Reading the interface of a minibinder against a Panacea domain protein

Target, an antitoxin SocA-like Panacea domain-containing protein from Candidatus Roizmanbacteria: MTQRQTQYLIFFLYLKRLQKNSEIPSPLKLEFYIAILIALKYKNKFFIRPNYKVDHVGKPYSHAPGNYGDIDVYSDMIYWLVEVTLIRNKAQQLNNETSSVIRHLNSDEEFKDHSNKYLSLIAPIIHVDTKDYFDISLIKSKVQGKKIYIKPYNIENFLSITLARNNLLDMENYSKRIFKEFSLN

Starting binder, 66 residues: DEDIKYLAFELLLAFQNEHFFRRRGDRRRARYYRRKADRLIRVAKELFGDEFAERLERFIQDEFFD

Modelled complex:
């Protein structure tokens, strides 16, 4: 096992242990570890910008301003927005983590020229109403001919995919599956 | 110590982002992240000493770049 694979395994087990102990880290701490995971996997391939504020030693102390996503990941033609939440409440998750995030992805002036856009919502649990909202938004975007790929994840699923597969391809395959299911009904 | 984890990750991001912009010919943004990395190295020296800061920088460069 390479040293890189060993580092990924250590981070994976650490994050699983935190989830399993039901002591979910603060949203800032989870954002921090997700940002680390992405940075370790995709090294120099992307610009990675966590939008939480940090102190002089790099410790997160405040959430991103309201007009910013949690973690911006981008390259020439690709913009990948990673949103992280600890919201477990069904109605709060739907109200707080849906239309505003999708609107931001679609209309952000900074990333308007990035033609391939990806959204990952990461939460301890994904309620069916939240999933349905994102799936409907994904179908609408695909019908409009937009290259927008949206997938909600629970924390364990995101870690498993990140360790084993290409994150962007996973979201593309999800989009194909959702659109196929919609077309058959 | 958690201070070491935070500092190490910020330094990793600064080097990674410097390299990203340097490869693309964006020298202005690359210099910005280089200066940020240099500041973080100074903070590491102040908190943990010169030898530690040099080993940390080398570890990040050797393990995650080139």

Every structure and binding outcome here came from prediction, and none was measured.

The site combined helices, strands and loops, and the starting binder met it mainly through helix 1. Early in that helix, Y6, L7 and E10 lay along the target's V54–P60 loop, while F9 rested on the target's helical residues F32, A35, I36 and A39. Further along, binder residues L13, N17, F20 and F21 covered the target strand containing F47, I48 and P50. Binder Q16 and the end of helix 3 met the target's K43. Each candidate was made from, and compared with, the best design up to that point, called the parent.

1. In terms of predicted binding, Q16S was an improvement over the parent. In helix 1, glutamine had lain against the target's K43 and hydrogen-bonded to its backbone. Serine kept the contact but bonded to the backbone of the target's N44, and the binder settled into a different position. A shorter polar side chain may have let the helix sit more comfortably against this loop. The change was carried forward.

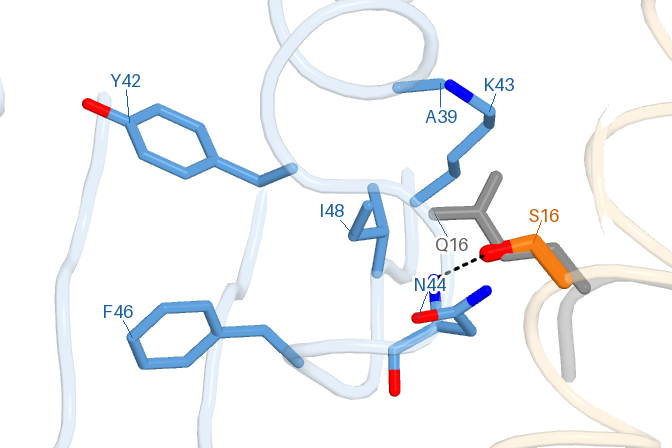
Q16S beside target K43 and N44, with the old side chain in gray, the new one in orange and target residues in blue. Dashes in these pictures mark polar contacts in a single prediction; the description keeps to bonds found in a majority of the models.

2. Next came Y6L with F64V, and predicted binding worsened. Tyrosine had spanned the target's F32, G58, K59 and P60, whereas leucine reached only F32 and K59, and binder L7 lost its backbone hydrogen bond to the target's V57. In helix 3, valine traded phenylalanine's packing against target K43 and N44 for a backbone hydrogen bond to N44. Losing either broad ring could have been responsible.

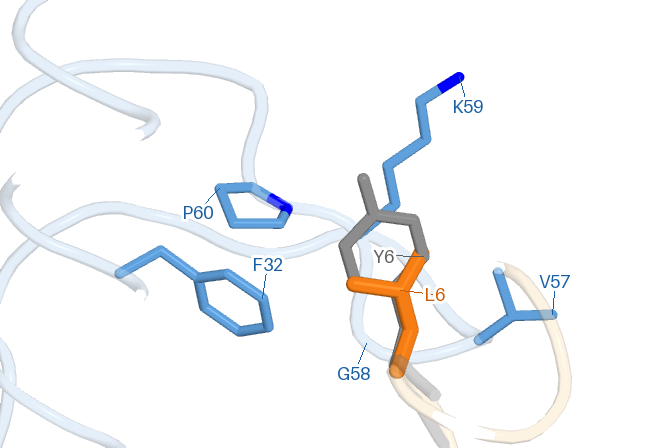
Y6L with target F32 and V57 through P60.

3. The prediction placed F21I below the parent. Both side chains touched the target's F47 from helix 1, and binder K5 even gained a hydrogen bond to the target's Y33. The contacts alone did not explain the decline, though a flat ring may fit against F47 better than a branched aliphatic group.

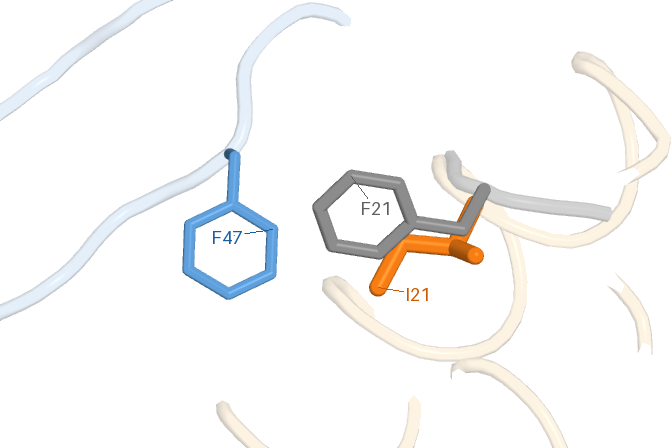
F21I next to target F47.

4. For R24G, the computed affinity came back unchanged. Glycine gave up the salt bridge between the end of helix 1 and the target's D76 and offered nothing in its place. The charge pair apparently contributed little, as is common where water competes for both partners. The parent was retained.

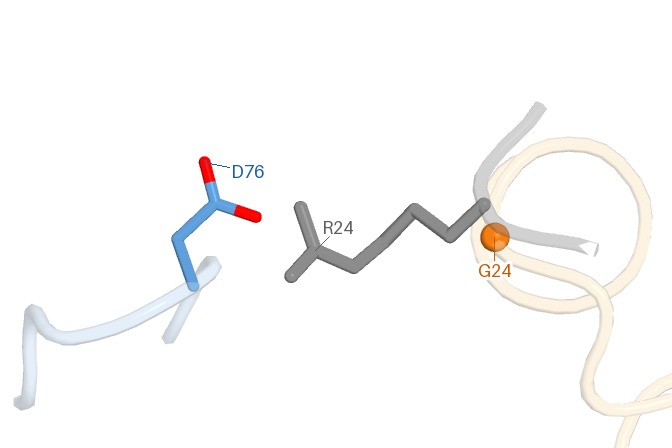
R24G and target D76.

5. The variant carrying E10K and R23I was modelled as a much weaker binder. Glutamate had sat against the target's V54 and G58, but lysine only grazed V54. Position 23, also in helix 1, just brushed the target's N44 before and after. Reversing the charge near the target's K59 is a plausible cause, although the two changes were not separated.

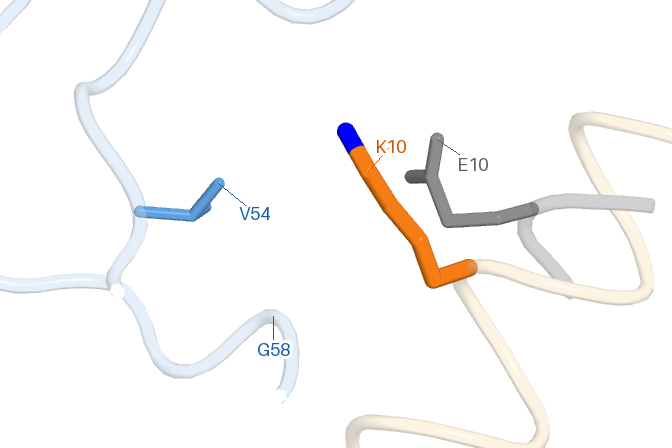
E10K with target V54 and G58.

6. The expected effect of L13M with R23V was unfavorable for binding. Leucine, midway along helix 1, had touched the target's I48 and P50, while methionine held only P50. Valine lost arginine's faint contact with the target's N44. Branched leucine may have filled this hydrophobic patch better, but this candidate and the previous one both removed R23, which could also have mattered.

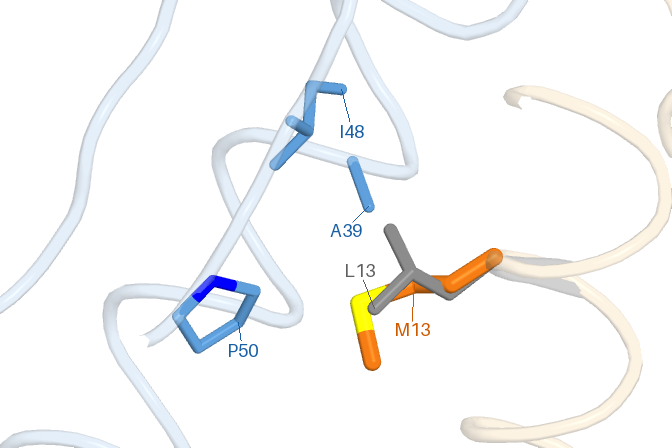
L13M near target A39, I48 and P50.

7. A8S with H19N was a step forward in predicted binding. Both lay in helix 1, where position 8 made no lasting target contact with either side chain. Histidine had only skimmed the target's N44, whereas asparagine hydrogen-bonded to it, a natural pairing of amides. Meanwhile, binder E10 lost contact with the target's V54. The new bond was the more visible explanation, but neither change was tested alone. Both entered the parent.

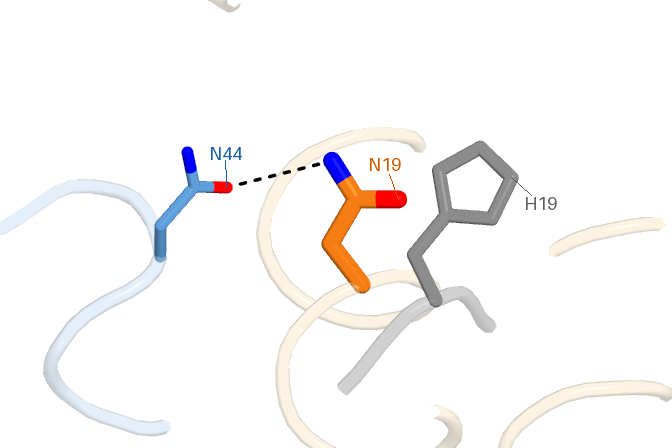
H19N alongside target N44.

8. With F9H and L12R, modelled binding worsened sharply. Phenylalanine had nestled among the target's F32, A35, I36 and A39, and leucine had lightly touched A39 and L40. Neither replacement engaged the target. The binder moved, its S16 and F65 leaving the target's K43 and its F64 leaving L40. Presenting polar and charged groups to this hydrophobic surface probably unseated helix 1.

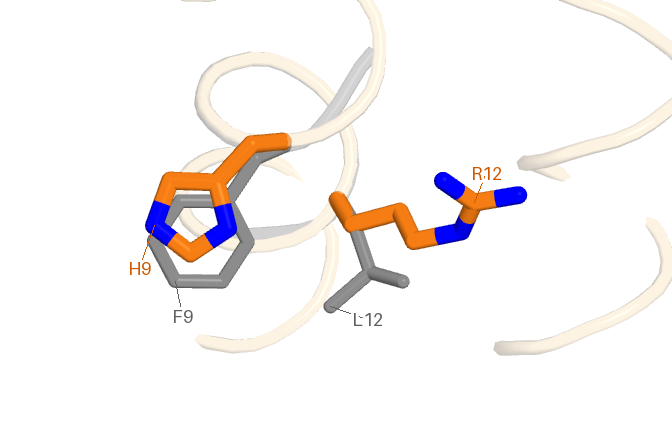
F9H and L12R, with the old binder overlaid on the new pose and no target residue near enough to draw.

9. The calculation put R55K level with the parent, and it was not adopted. Neither residue at this helix 3 position had a persistent target contact, and the positive charge was conserved. A hydrogen bond appeared between binder K5 and target Y33, without evident benefit.

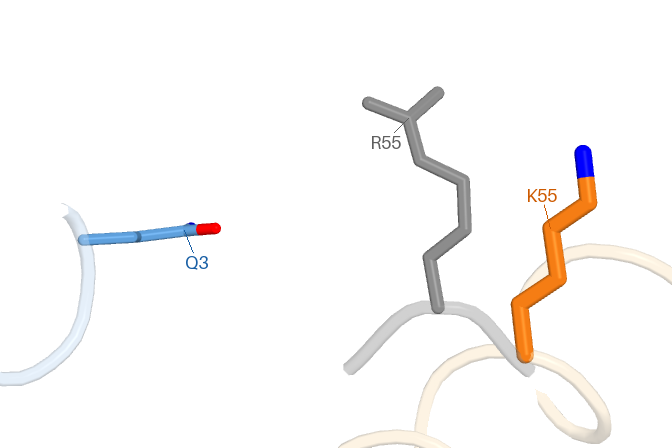
R55K with target Q3.

10. For K5R with F52L, predicted affinity stayed flat. Lysine, early in helix 1, had touched and hydrogen-bonded to the target's Y14, and arginine did neither. Position 52 in helix 3 remained off the interface, while binder E63 and F64 picked up the target's Q3 and Q7, respectively. Either the bond to Y14 was dispensable or these gains offset it. The parent stood.

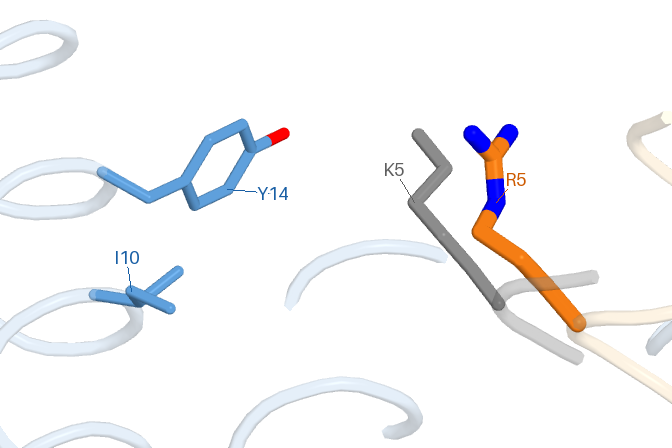
K5R near target I10 and Y14.

11. The K5F and F59R variant was computed to bind about as well as the parent. Phenylalanine at position 5 left the target's Y14 for the hydrophobic group L15, L18, F32 and I36. Binder D3 and Y6 gained the target's V57, and Y6 also reached I24. In helix 3, arginine lost the contact F59 had made with the target's R4. A gain and a loss may have cancelled, and neither change was kept.

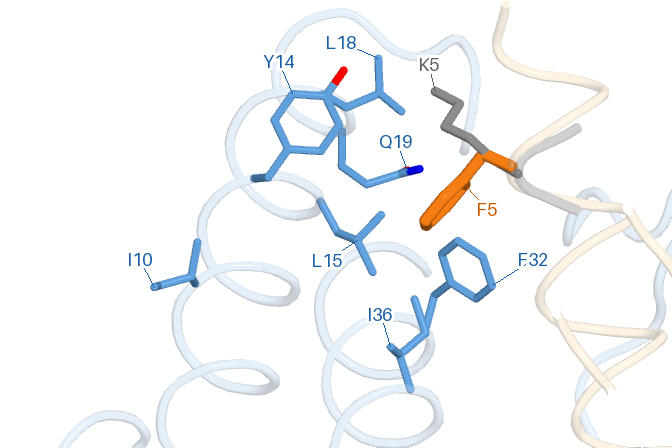
K5F among target Y14, L15, L18, F32 and I36.

12. The predicted effect of F52Y was neutral. The added hydroxyl found no target partner, and this helix 3 position stayed clear of the interface, as it had with leucine. The parent was again retained.

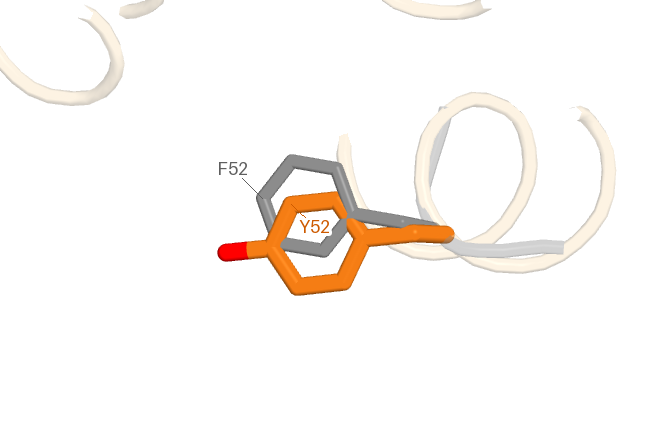
F52Y, with the old binder superimposed on the new pose and no target residue within drawing range.

13. In modelled binding, I4E with D62E was a step backward. Neither position, in helices 1 and 3 respectively, held onto the target before or after. Binder E10 regained the target's V54, while binder F65 let go of K43. These contacts explained little, although replacing a hydrophobic isoleucine with a charge might have disturbed the binder's own packing.

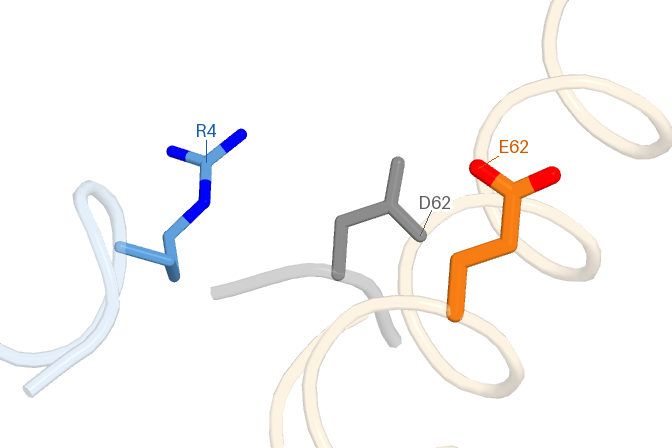
D62E with target R4.

14. When K5F was paired with N17R, predicted binding improved. Phenylalanine lay against the target's Y14 without lysine's hydrogen bond. Arginine kept asparagine's contact with the target's F47 and its hydrogen bond to the I48 backbone. The binder repositioned, with D3 reaching the target's V57 and Y6 reaching I24 and V57. Binder S16 and N19 lost their bonds to the target's N44, and binder F20 left K45.

The D3 and Y6 gains had also appeared in candidate 11, suggesting that they came with F5. Arginine's long side chain may also have suited the aromatic F47, but the improvement could be credited only to the pair. Both changes were carried forward.

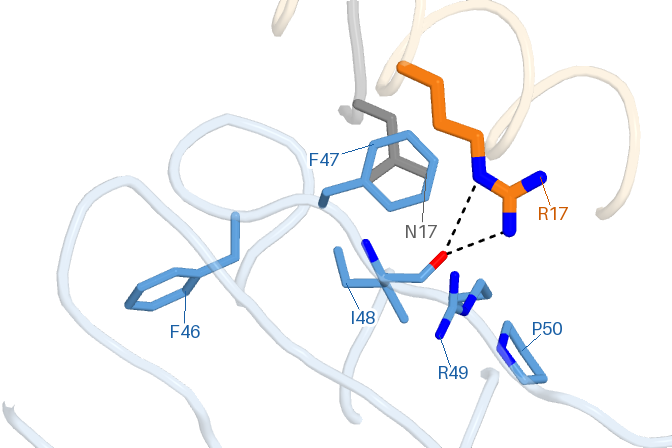
N17R against target F46 through P50.

15. The model ranked F5Y with Y6I below the parent. Tyrosine at position 5 kept the target's Y14 and added L18. Isoleucine at position 6, however, retained only G58 and K59, giving up I24, F32, V57 and P60. Binder L7 lost its backbone bond to target V57, binder D3 left V57, and binder L13 left P50. New hydrogen bonds from binder E2 to target S22 and the E23 backbone evidently did not compensate. As in candidate 2, removing Y6 seemed to loosen the hold on the V57 loop.

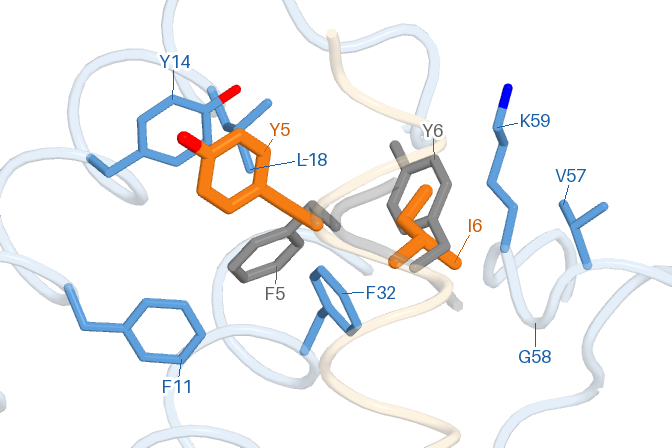
Y6I and F5Y with target Y14, L18, F32 and V57 through K59.

16. For F5L with R24Q, the affinity prediction was essentially unchanged. Leucine kept the target's Y14 and added L15, L18 and F32, while binder D3 lost the target's V57. Glutamine replaced arginine's salt bridge to target D76 and hydrogen bond to S75 with a hydrogen bond to D76. Position 5 appeared to accept an aliphatic group, and position 24 again seemed tolerant. Neither change was adopted.

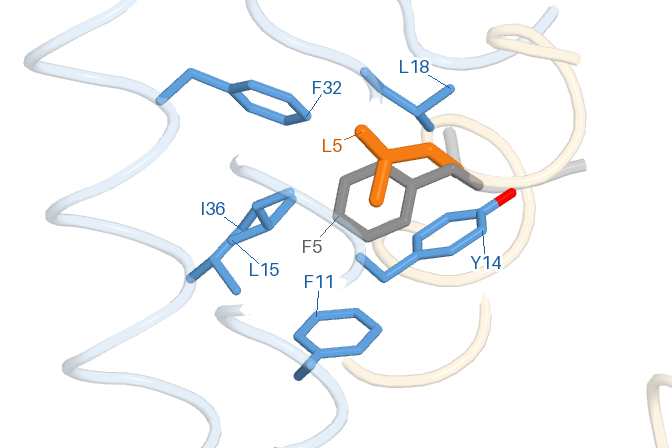
F5L amid target Y14, L15, L18 and F32.

17. The variant with L12T and F20I was expected to be a far weaker binder. Leucine had grazed the target's A39, L40 and K43, but threonine grazed only K43. Isoleucine kept the target's F46 and F47 but missed S75. Binder F64 and F65 lost the target's L40 and K43, respectively, as they had when L12 was replaced in candidate 8. L12 may therefore have supported the binder's C-terminal end, though the missing F20 ring could equally have caused the drop.

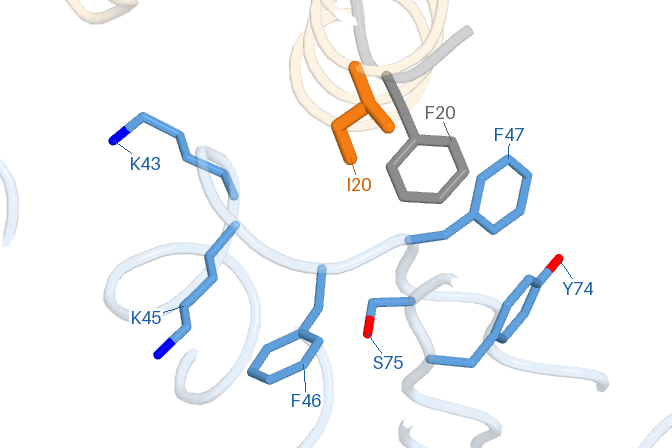
F20I beside target F46, F47 and S75.

18. The computed effect of E2F with R17M was strongly unfavorable. At the start of helix 1, glutamate had made glancing contact with the target's L18, N21, S22 and K59, while phenylalanine settled against the target's R17, L18 and N21. Methionine at binder position 17 still touched the target's F47 but lost the hydrogen bond to the I48 backbone. That bond, which both asparagine and arginine had supplied, may have mattered more than the added packing, although losing the charge of E2 could also have contributed.

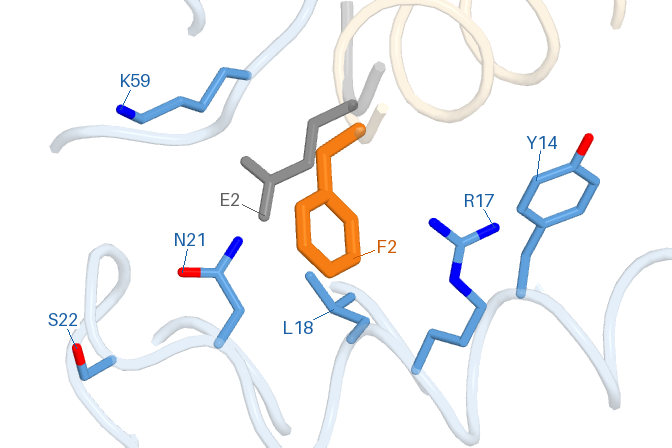
E2F with target R17, L18, N21, S22 and K59.

The best design overall was candidate 14, carrying K5F, A8S, Q16S, N17R and H19N. It was predicted to bind far better than the starting design, with a confidently modelled interface. In that model, binder S16 hydrogen-bonded to the backbone of target K43, and binder R23 to that of N44.

Final binder: DEDIFYLSFELLLAFSRENFFRRRGDRRRARYYRRKADRLIRVAKELFGDEFAERLERFIQDEFFD

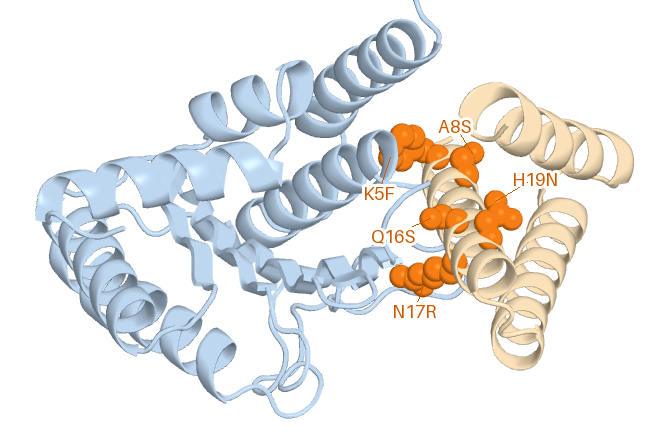
The whole final complex, with the target in pale blue, the binder in pale orange and side chains differing from the start as orange spheres.

For this target, the predictions favored a first helix rich in aromatic side chains: Y6 spanning target F32 and the V57–P60 loop, F9 on the hydrophobic surface around I36, and F20 and F21 at F47. They also favored leucines at binder positions 12 and 13, a small polar serine at 16 beside the target's K43 loop, and a hydrogen-bond donor at 17 for the I48 backbone. The L7 backbone bond to target V57 and the contacts of F64 and F65 around target K43 completed the interface. Position 5 accepted phenylalanine or leucine near target Y14, while binder positions 24, 52 and 55 tolerated the replacements tried.

The predictions disfavored aliphatic replacements for the rings at 6, 20, 21 and 64, polar or charged groups at 9 and 12, lysine at 10, and hydrophobic residues at 17 and 23. Of these, only F21I was tested alone, so the others remain inferences from paired changes.